# Fitting a minibinder to the helical face of a DUF721 protein

The surface this binder covers is a largely nonpolar patch, made of alanines, leucines and isoleucines on neighbouring helices, with polar and charged side chains around it. It belongs to a DUF721 domain-containing protein from a Chloroflexota bacterium.

Target sequence: MGAGDRPSRSFAVEEAASALQRALLTCIGPGAAEQIALAQARLAWQEVTTEAGLARGPLHSRLTRISNGAARIEASDSMLAGELRLRADALAWAANRRMEDRPGASLRITSLTIVVGRGDRSGSL

The starting minibinder, 87 residues long: SVLKEFEKVKKELKKELKKLEKYIPKEYEKLDKEVDKIIEKALSEMSEEEKEKELKELIKVLKDHIEIVKELEEILKAKHEKEKELN

Predicted complex (target, then binder):
């Protein structure tokens, strides 16, 4: 049992990761679980779209809310929105996979509603 | 150095946590203290032989949580703005 080799992440670090997630859930309060779950879903969406090459330069999208599994996505332009619609099932699956490993990530995406945000506010850079 | 990067990332996490104070002031006080305790415990339990590697791993964990806190702040901010519209 004592091979001496350790996994890619040490026990002390794994405990810290778990404790930080618990601290967020506990300290924010019992009514905040939904907000934490949404934050986890938004992070998962950002990671998946970045890995898919759909978050570069002016291209970006944001998960703004989820209701009964229907995730609302705001895309930076209509071309990206079309691409997201074409890949919707694959992206939702990947985001759900990312959330399976995260404490407090209780939401699941069953469909996407993709809208185009107003990117004409570029002067606010 | 790895230690300098750790201090920088820890400072950034604390900075992002402080942004939550506006929306959850009572809870922020507890959260801030708990985060300090968790980090100190992890540092104290690190293997001296592998400290640099474990510290790099901890940095990654802290960076992940910085991103979670940023998203949480946006959600809380949006909720706060909706409550202002109600009243």
């Amino acid at each position: 049992m004592g091979a001496g080799d350790r996994p890619s992440r040490s026990f002390a670090v794994e405990e810290a990761a778990s404790a930080l997630q618990r601290a967020l859930l506990t300290c924010i309060g019992p009514g905040a679980a939904e907000q934490i779950a949404l934050a986890q879903a938004r992070l998962a969406w950002q990671e998946v779209t970045t890995e898919a090459g759909l978050a570069r330069g002016p291209l970006h999208s944001r998960l703004t809310r989820i209701s009964n599994g229907a995730a609302r996505i705001e895309a930076s332009d209509s071309m990206l929105a079309g691409e997201l619609r074409l890949r919707a099932d694959a992206l939702a699956w990947a985001a759900n996979r990312r959330m399976e490993d995260r404490p407090g990530a209780s939401l699941r995406i069953t469909s996407l509603t993709i809208v185009v945000g107003r990117g004409d506010r570029s002067g606010s850079l | 150095s790895v230690l300098k990067e750790f201090e920088k990332v820890k400072k950034e996490l604390k900075k992002e946590l402080k942004k939550l104070e506006k929306y959850i002031p009572k809870e922020y006080e507890k959260l801030d203290k708990e985060v300090d305790k968790i980090i100190e415990k992890a540092l104290s339990e690190m293997s001296e032989e592998e400290k640099e590697k474990e510290l790099k791993e901890l940095i990654k964990v802290l960076k992940d949580h910085i991103e979670i806190v940023k998203e949480l702040e946006e959600i809380l901010k949006a909720k706060h703005e909706k409550e202002k519209e109600l009243n």

The binder's second helix lies along the target from Ala16 to Cys27, while its third runs from target Arg9 and Ser10 across to Gln35 and Arg42. All structures and binding effects here are computed predictions, not experimental findings. Each candidate is built on the best design so far, the reference, and compared with it.

## E57Y+D64T

If the binder takes on E57Y+D64T, its engagement with the target will likely be preserved. Binder Glu57 rests against target Arg9 and Val13 and hydrogen-bonds to the Ser10 backbone. Tyrosine keeps the Val13 contact and bonds to target Glu14 instead, plausibly an even trade. Binder position 64 only grazes the target with either side chain. The starting design remains the reference.

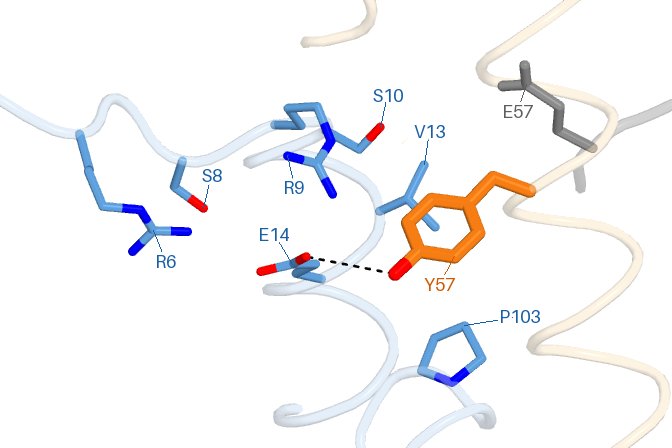
E57Y beside target Arg9, Ser10, Val13 and Glu14, with the old side chain gray, the new one orange and target residues blue. These views use one predicted model apiece and draw its polar contacts as dashes; the text counts only contacts that most of the models share.

## E57V+L58F

Under E57V+L58F, predicted binding is essentially unaffected. Binder Val57 retains only target Val13, while Phe58 settles against Val13 and Ala16, which the leucine hardly reaches. Added nonpolar contact may offset the lost hydrogen bond. Neither substitution is kept.

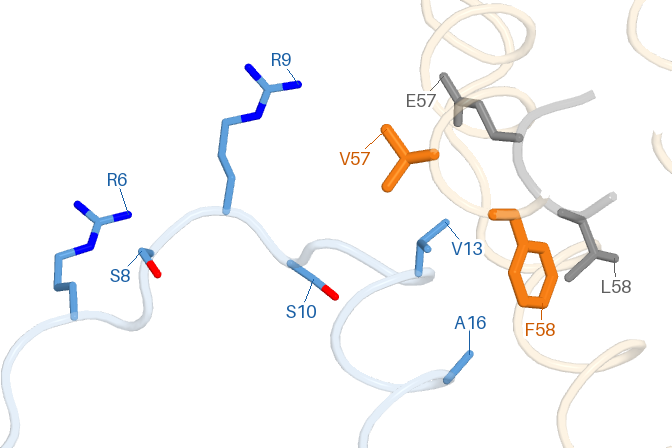
E57V+L58F near target Arg9, Ser10, Val13 and Ala16.

## K30W+H65N

Against the reference, K30W+H65N ties on predicted affinity. Binder Lys30 lies against target Cys27, and tryptophan extends that contact to Ala23 and Thr26. Binder Asn65 still meets target Leu20 but gives up the histidine's packing and hydrogen bond with Gln21. The effects may cancel or both be small, and the reference stands.

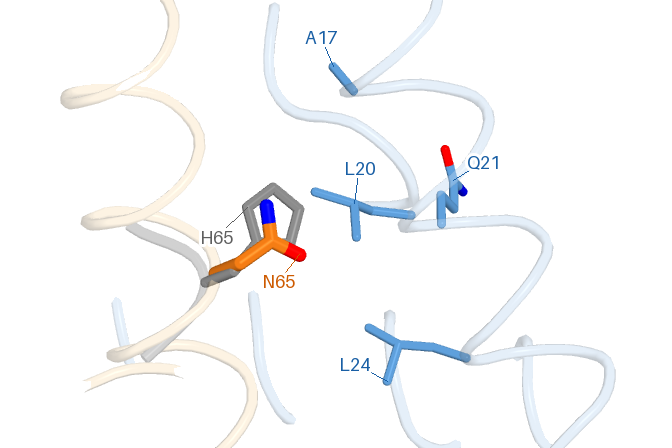
H65N near target Ala17, Leu20, Gln21 and Leu24.

## A42L+E57F

For A42L+E57F, we'd expect weaker binding than the reference's. Binder Leu42 reaches target Ala16, which alanine only brushes, and Phe57 keeps just target Val13. The hydrogen bonds from binder positions 54 and 57 to target Ser10 disappear, as does the one from His65 to target Gln21. Those losses or the bulk at position 42 could be responsible.

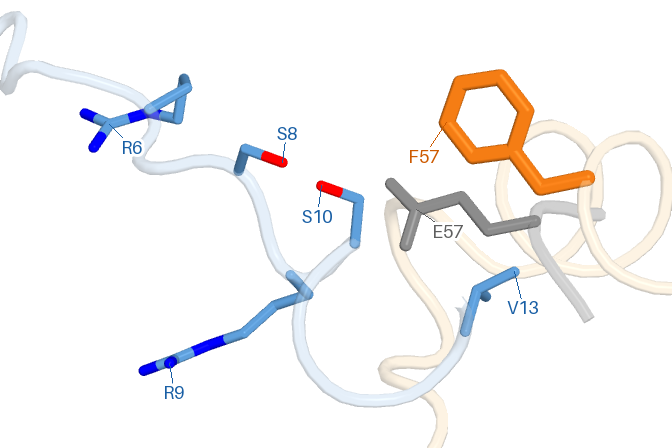
E57F beside target Arg9, Ser10 and Val13.

## E54V

Modelled in complex with the target, E54V is seemingly no different as a binder. Binder Glu54 hydrogen-bonds to target Ser10, whereas valine makes only glancing contact. That bond appears dispensable, perhaps because water serves as well at the rim. The glutamate stays.

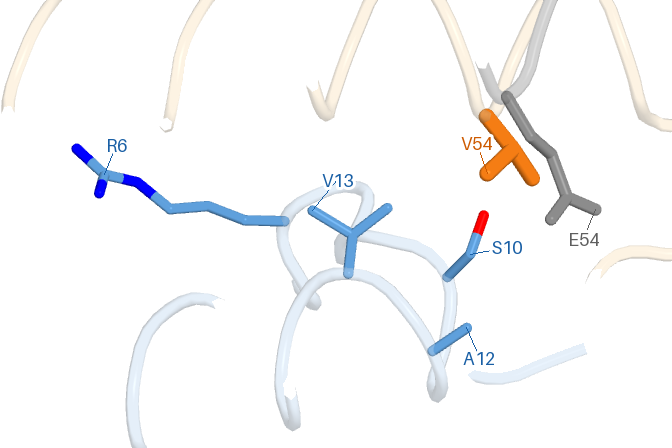
E54V near target Ser10, Ala12 and Val13.

## I38V+E67D

Once I38V+E67D is made, the binder is expected to grip about as tightly as the reference. Valine, still branched and nonpolar, covers the same target residues as binder Ile38: Ala16, Ala19 and Leu20. Binder Asp67 gains contact with target Leu43, while hydrogen bonds to target Ser10 and Gln21 lapse elsewhere. The pair is not carried forward.

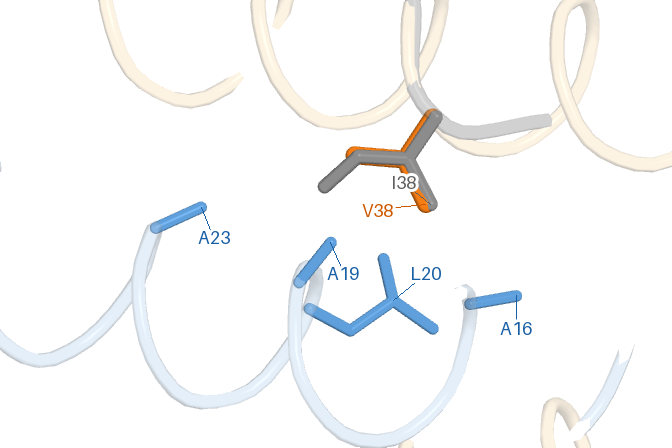
I38V facing target Ala16, Ala19, Leu20 and Ala23.

## E50S

With E50S, engagement will likely be preserved. This binder loop position has no steady target contact before or after. The bond from binder His65 to target Gln21 drops out again, suggesting that it contributes little. The reference is unchanged.

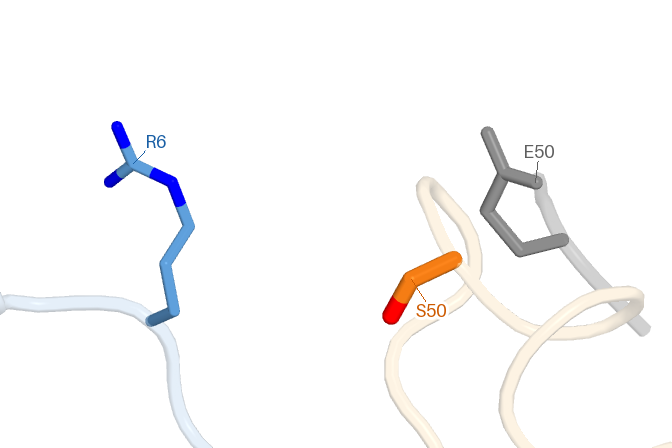
E50S shown with target Arg6.

## I38N

Under I38N, predicted binding is worse. The candidate cannot be placed reliably on the target, so its contacts are unknown. Since valine is tolerated here, the likely problem is polarity: an amide facing target Ala16, Ala19 and Leu20 would shed water without finding side chains to bond with.

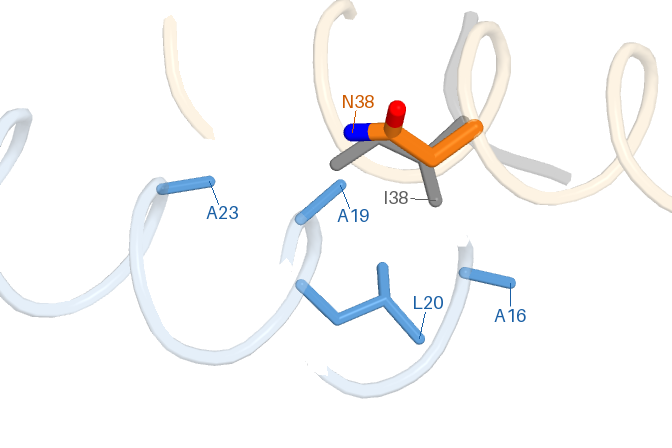
I38N shown with target Ala16, Ala19, Leu20 and Ala23.

## H65Y

Against the reference, H65Y wins on predicted affinity by a wide margin. Tyrosine keeps the histidine's contact with target Leu20 and hydrogen-bonds to that residue's backbone in place of Gln21. Binder Leu31 also picks up target Ile28. The larger ring probably suits this leucine-rich surface, while its hydroxyl finds a partner in the main chain. This candidate becomes the reference.

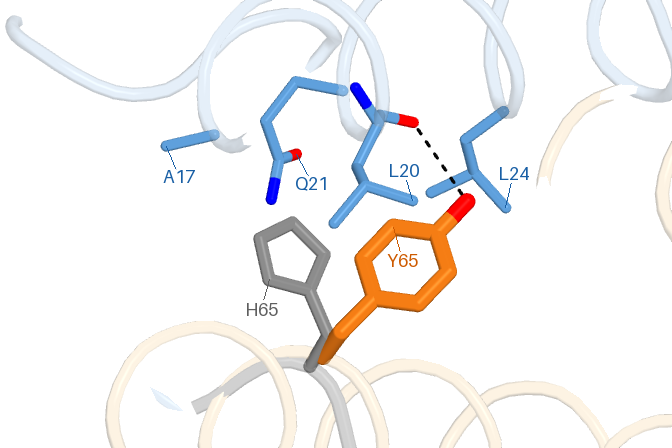
H65Y beside target Ala17, Leu20, Gln21 and Leu24.

## I38M+I68Q

For I38M+I68Q, we'd expect far weaker binding than the reference's. Binder Ile38 sits on the nonpolar patch around target Leu20, and binder Ile68 lightly touches target residues including Leu24, Ala39 and Leu43. No trustworthy complex emerges after the change. Methionine's flexibility or glutamine's polarity could be at fault, but the pair does not separate them.

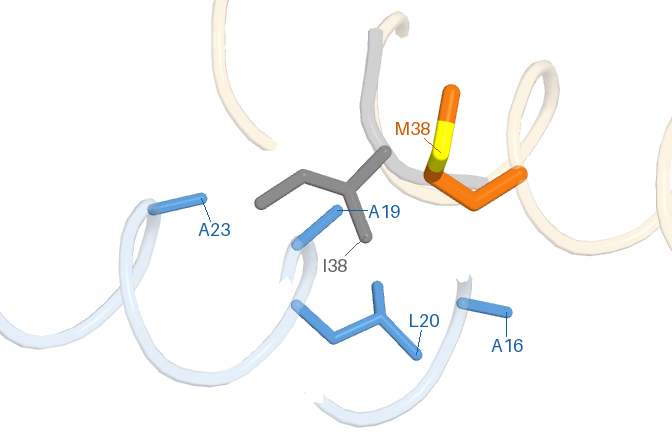
I38M shown with target Ala16, Ala19, Leu20 and Ala23.

## Y65S

In the modelled complex, Y65S is seemingly a much weaker binder. Serine scarcely reaches target Leu20 and loses the tyrosine's backbone hydrogen bond, and contacts with target Cys27 and Ile28 fall away too. A hydroxyl apparently needs the ring's reach and packing to help here.

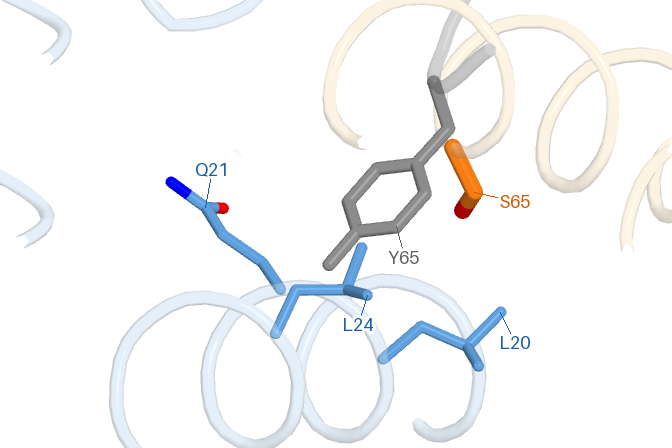
Y65S near target Leu20, Gln21 and Leu24.

## V61M+K79A

Once V61M+K79A is made, the binder is predicted to grip far more loosely than the reference. Binder Val61 touches target Arg9 and Ala17, while methionine spreads over Ala16, Ala17 and Leu20. Binder position 79 loses only a faint contact with target Gln35. Crowding by methionine is therefore the more plausible cause, though it is not tested alone.

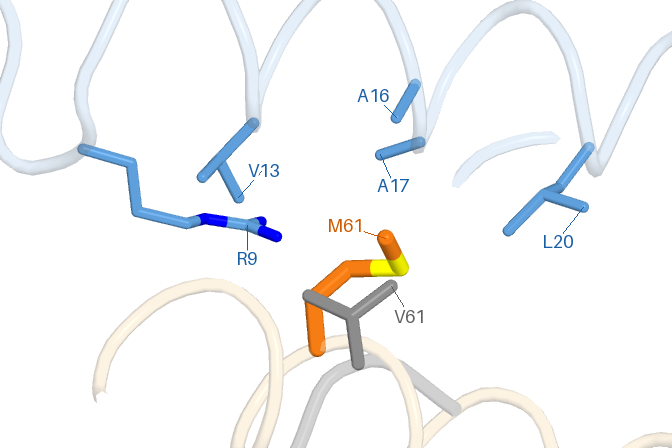
V61M among target Arg9, Ala16, Ala17 and Leu20.

## I75Q

If the binder takes on I75Q, its engagement will likely be impaired. Binder Ile75 nestles against target Gln35, Leu38, Ala39 and Arg42. Glutamine gains a hydrogen bond to the Gln35 backbone but lets go of Ala39 and Arg42, and the bond seems not to repay the lost packing.

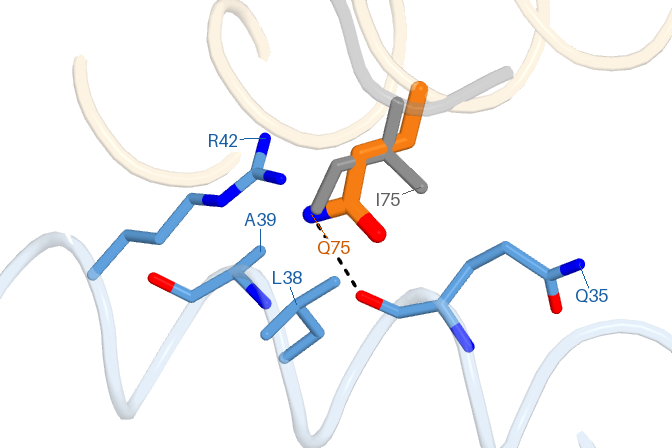
I75Q beside target Gln35, Leu38, Ala39 and Arg42.

## E27N+I75Y

Under E27N+I75Y, predicted binding is better. Binder Glu27 leans on target Cys27 and Ile28, whereas asparagine keeps Cys27 and hydrogen-bonds to its backbone. Binder Tyr75 leaves target Leu38, Ala39 and Arg42 to lie on Gly31 and Gln35, where glycine may let a ring approach closely. Binder Lys60 also gains a salt bridge to target Glu47, while binder Glu74 loses one to target Arg62. Neither substitution can be credited alone, and both enter the new reference.

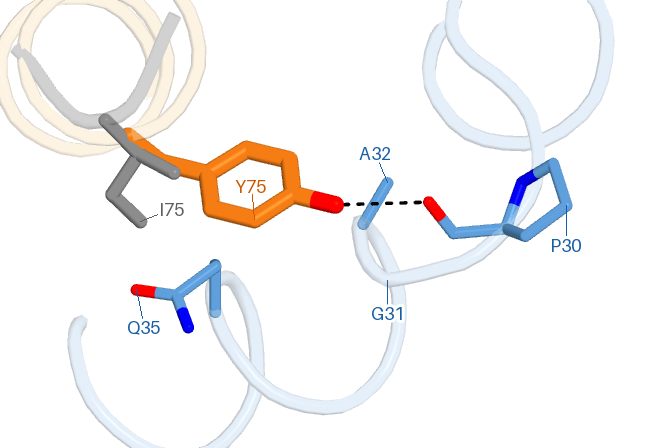
I75Y near target Pro30, Gly31, Ala32 and Gln35, with the old binder superposed on the new pose.

## A42Y

Against the reference, A42Y loses on predicted affinity. Binder Ala42 only skims the target, while tyrosine presses on target Ala12 and Val13, and binder Glu54 gains a salt bridge to target Arg9. These added contacts do not explain the loss, although the leucine candidate also hints that bulk is unwelcome here.

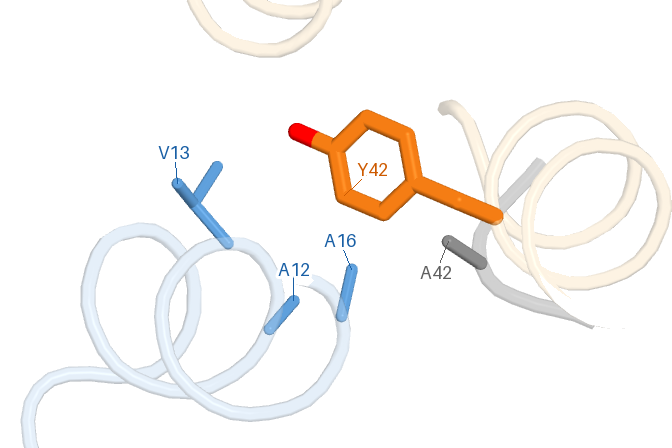
A42Y near target Ala12, Val13 and Ala16.

## L31F

For L31F, we'd expect weaker binding than the reference's. Phenylalanine meets target Ala23, Leu24 and Cys27 just as leucine does, but binder Asn27 and Lys30 lose their packing against Cys27, and binder Ile24 slides there from target Ile28. The rigid ring may be unsettling its neighbours.

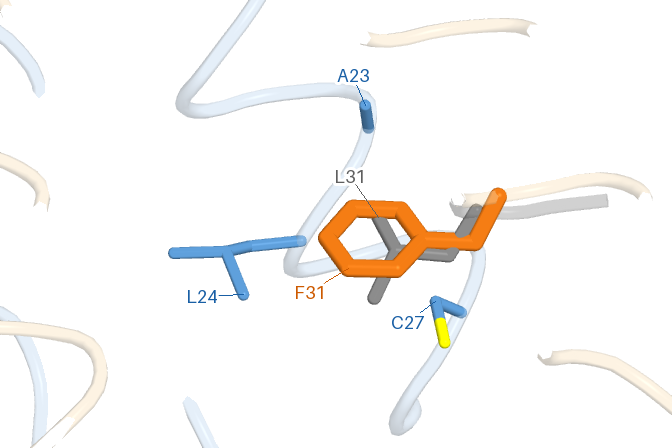
L31F facing target Ala23, Leu24 and Cys27.

## I68T

Modelled with the target, I68T is seemingly a far weaker binder. In the current reference, binder Ile68 fits among target Ile36, Ala39, Gln40 and Leu43. Threonine hydrogen-bonds to Gln40 but packs only against Ala39, probably leaving a mostly hydrophobic site underfilled.

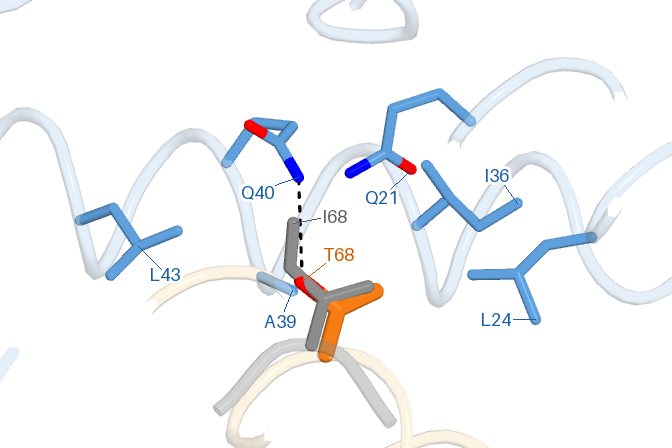
I68T among target Ile36, Ala39, Gln40 and Leu43.

## The final design: E27N+H65Y+I75Y

The best design overall carries E27N+H65Y+I75Y. It is predicted to bind far better than the start, and its interface is modelled with confidence.

Final sequence: SVLKEFEKVKKELKKELKKLEKYIPKNYEKLDKEVDKIIEKALSEMSEEEKEKELKELIKVLKDYIEIVKELEEYLKAKHEKEKELN

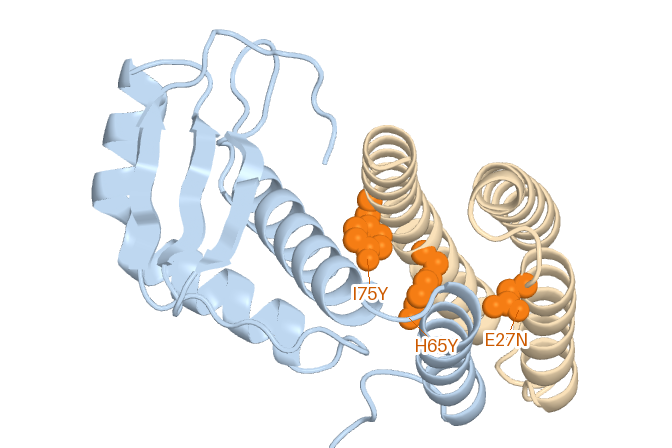
The whole final complex, with the target pale blue, the binder pale orange and the E27N+H65Y+I75Y side chains as orange spheres.

## What this target wants from a binder

The predictions favor a closely fitted nonpolar core, and above all tyrosine at binder position 65. In the final model it covers target Leu20, Gln21 and Leu24 and bonds to the backbone at Ala17 and Gln21, so its exact bonding partner varies between models. Around it, the favored binder residues are leucine at 31, isoleucine or valine at 38, isoleucine at 68 and probably valine at 61. Toward target Cys27 and Gly31, binder Asn27 and Tyr75 are favored as a pair.

Binder positions 50 and 54, and in some combinations 57, tolerate change without predicted gain. The models argue against polar replacements at 38 and 68, serine at 65, glutamine at 75, and extra bulk at 31, 42 and probably 61. On this surface, they favor a new hydrogen bond when good nonpolar packing comes with it.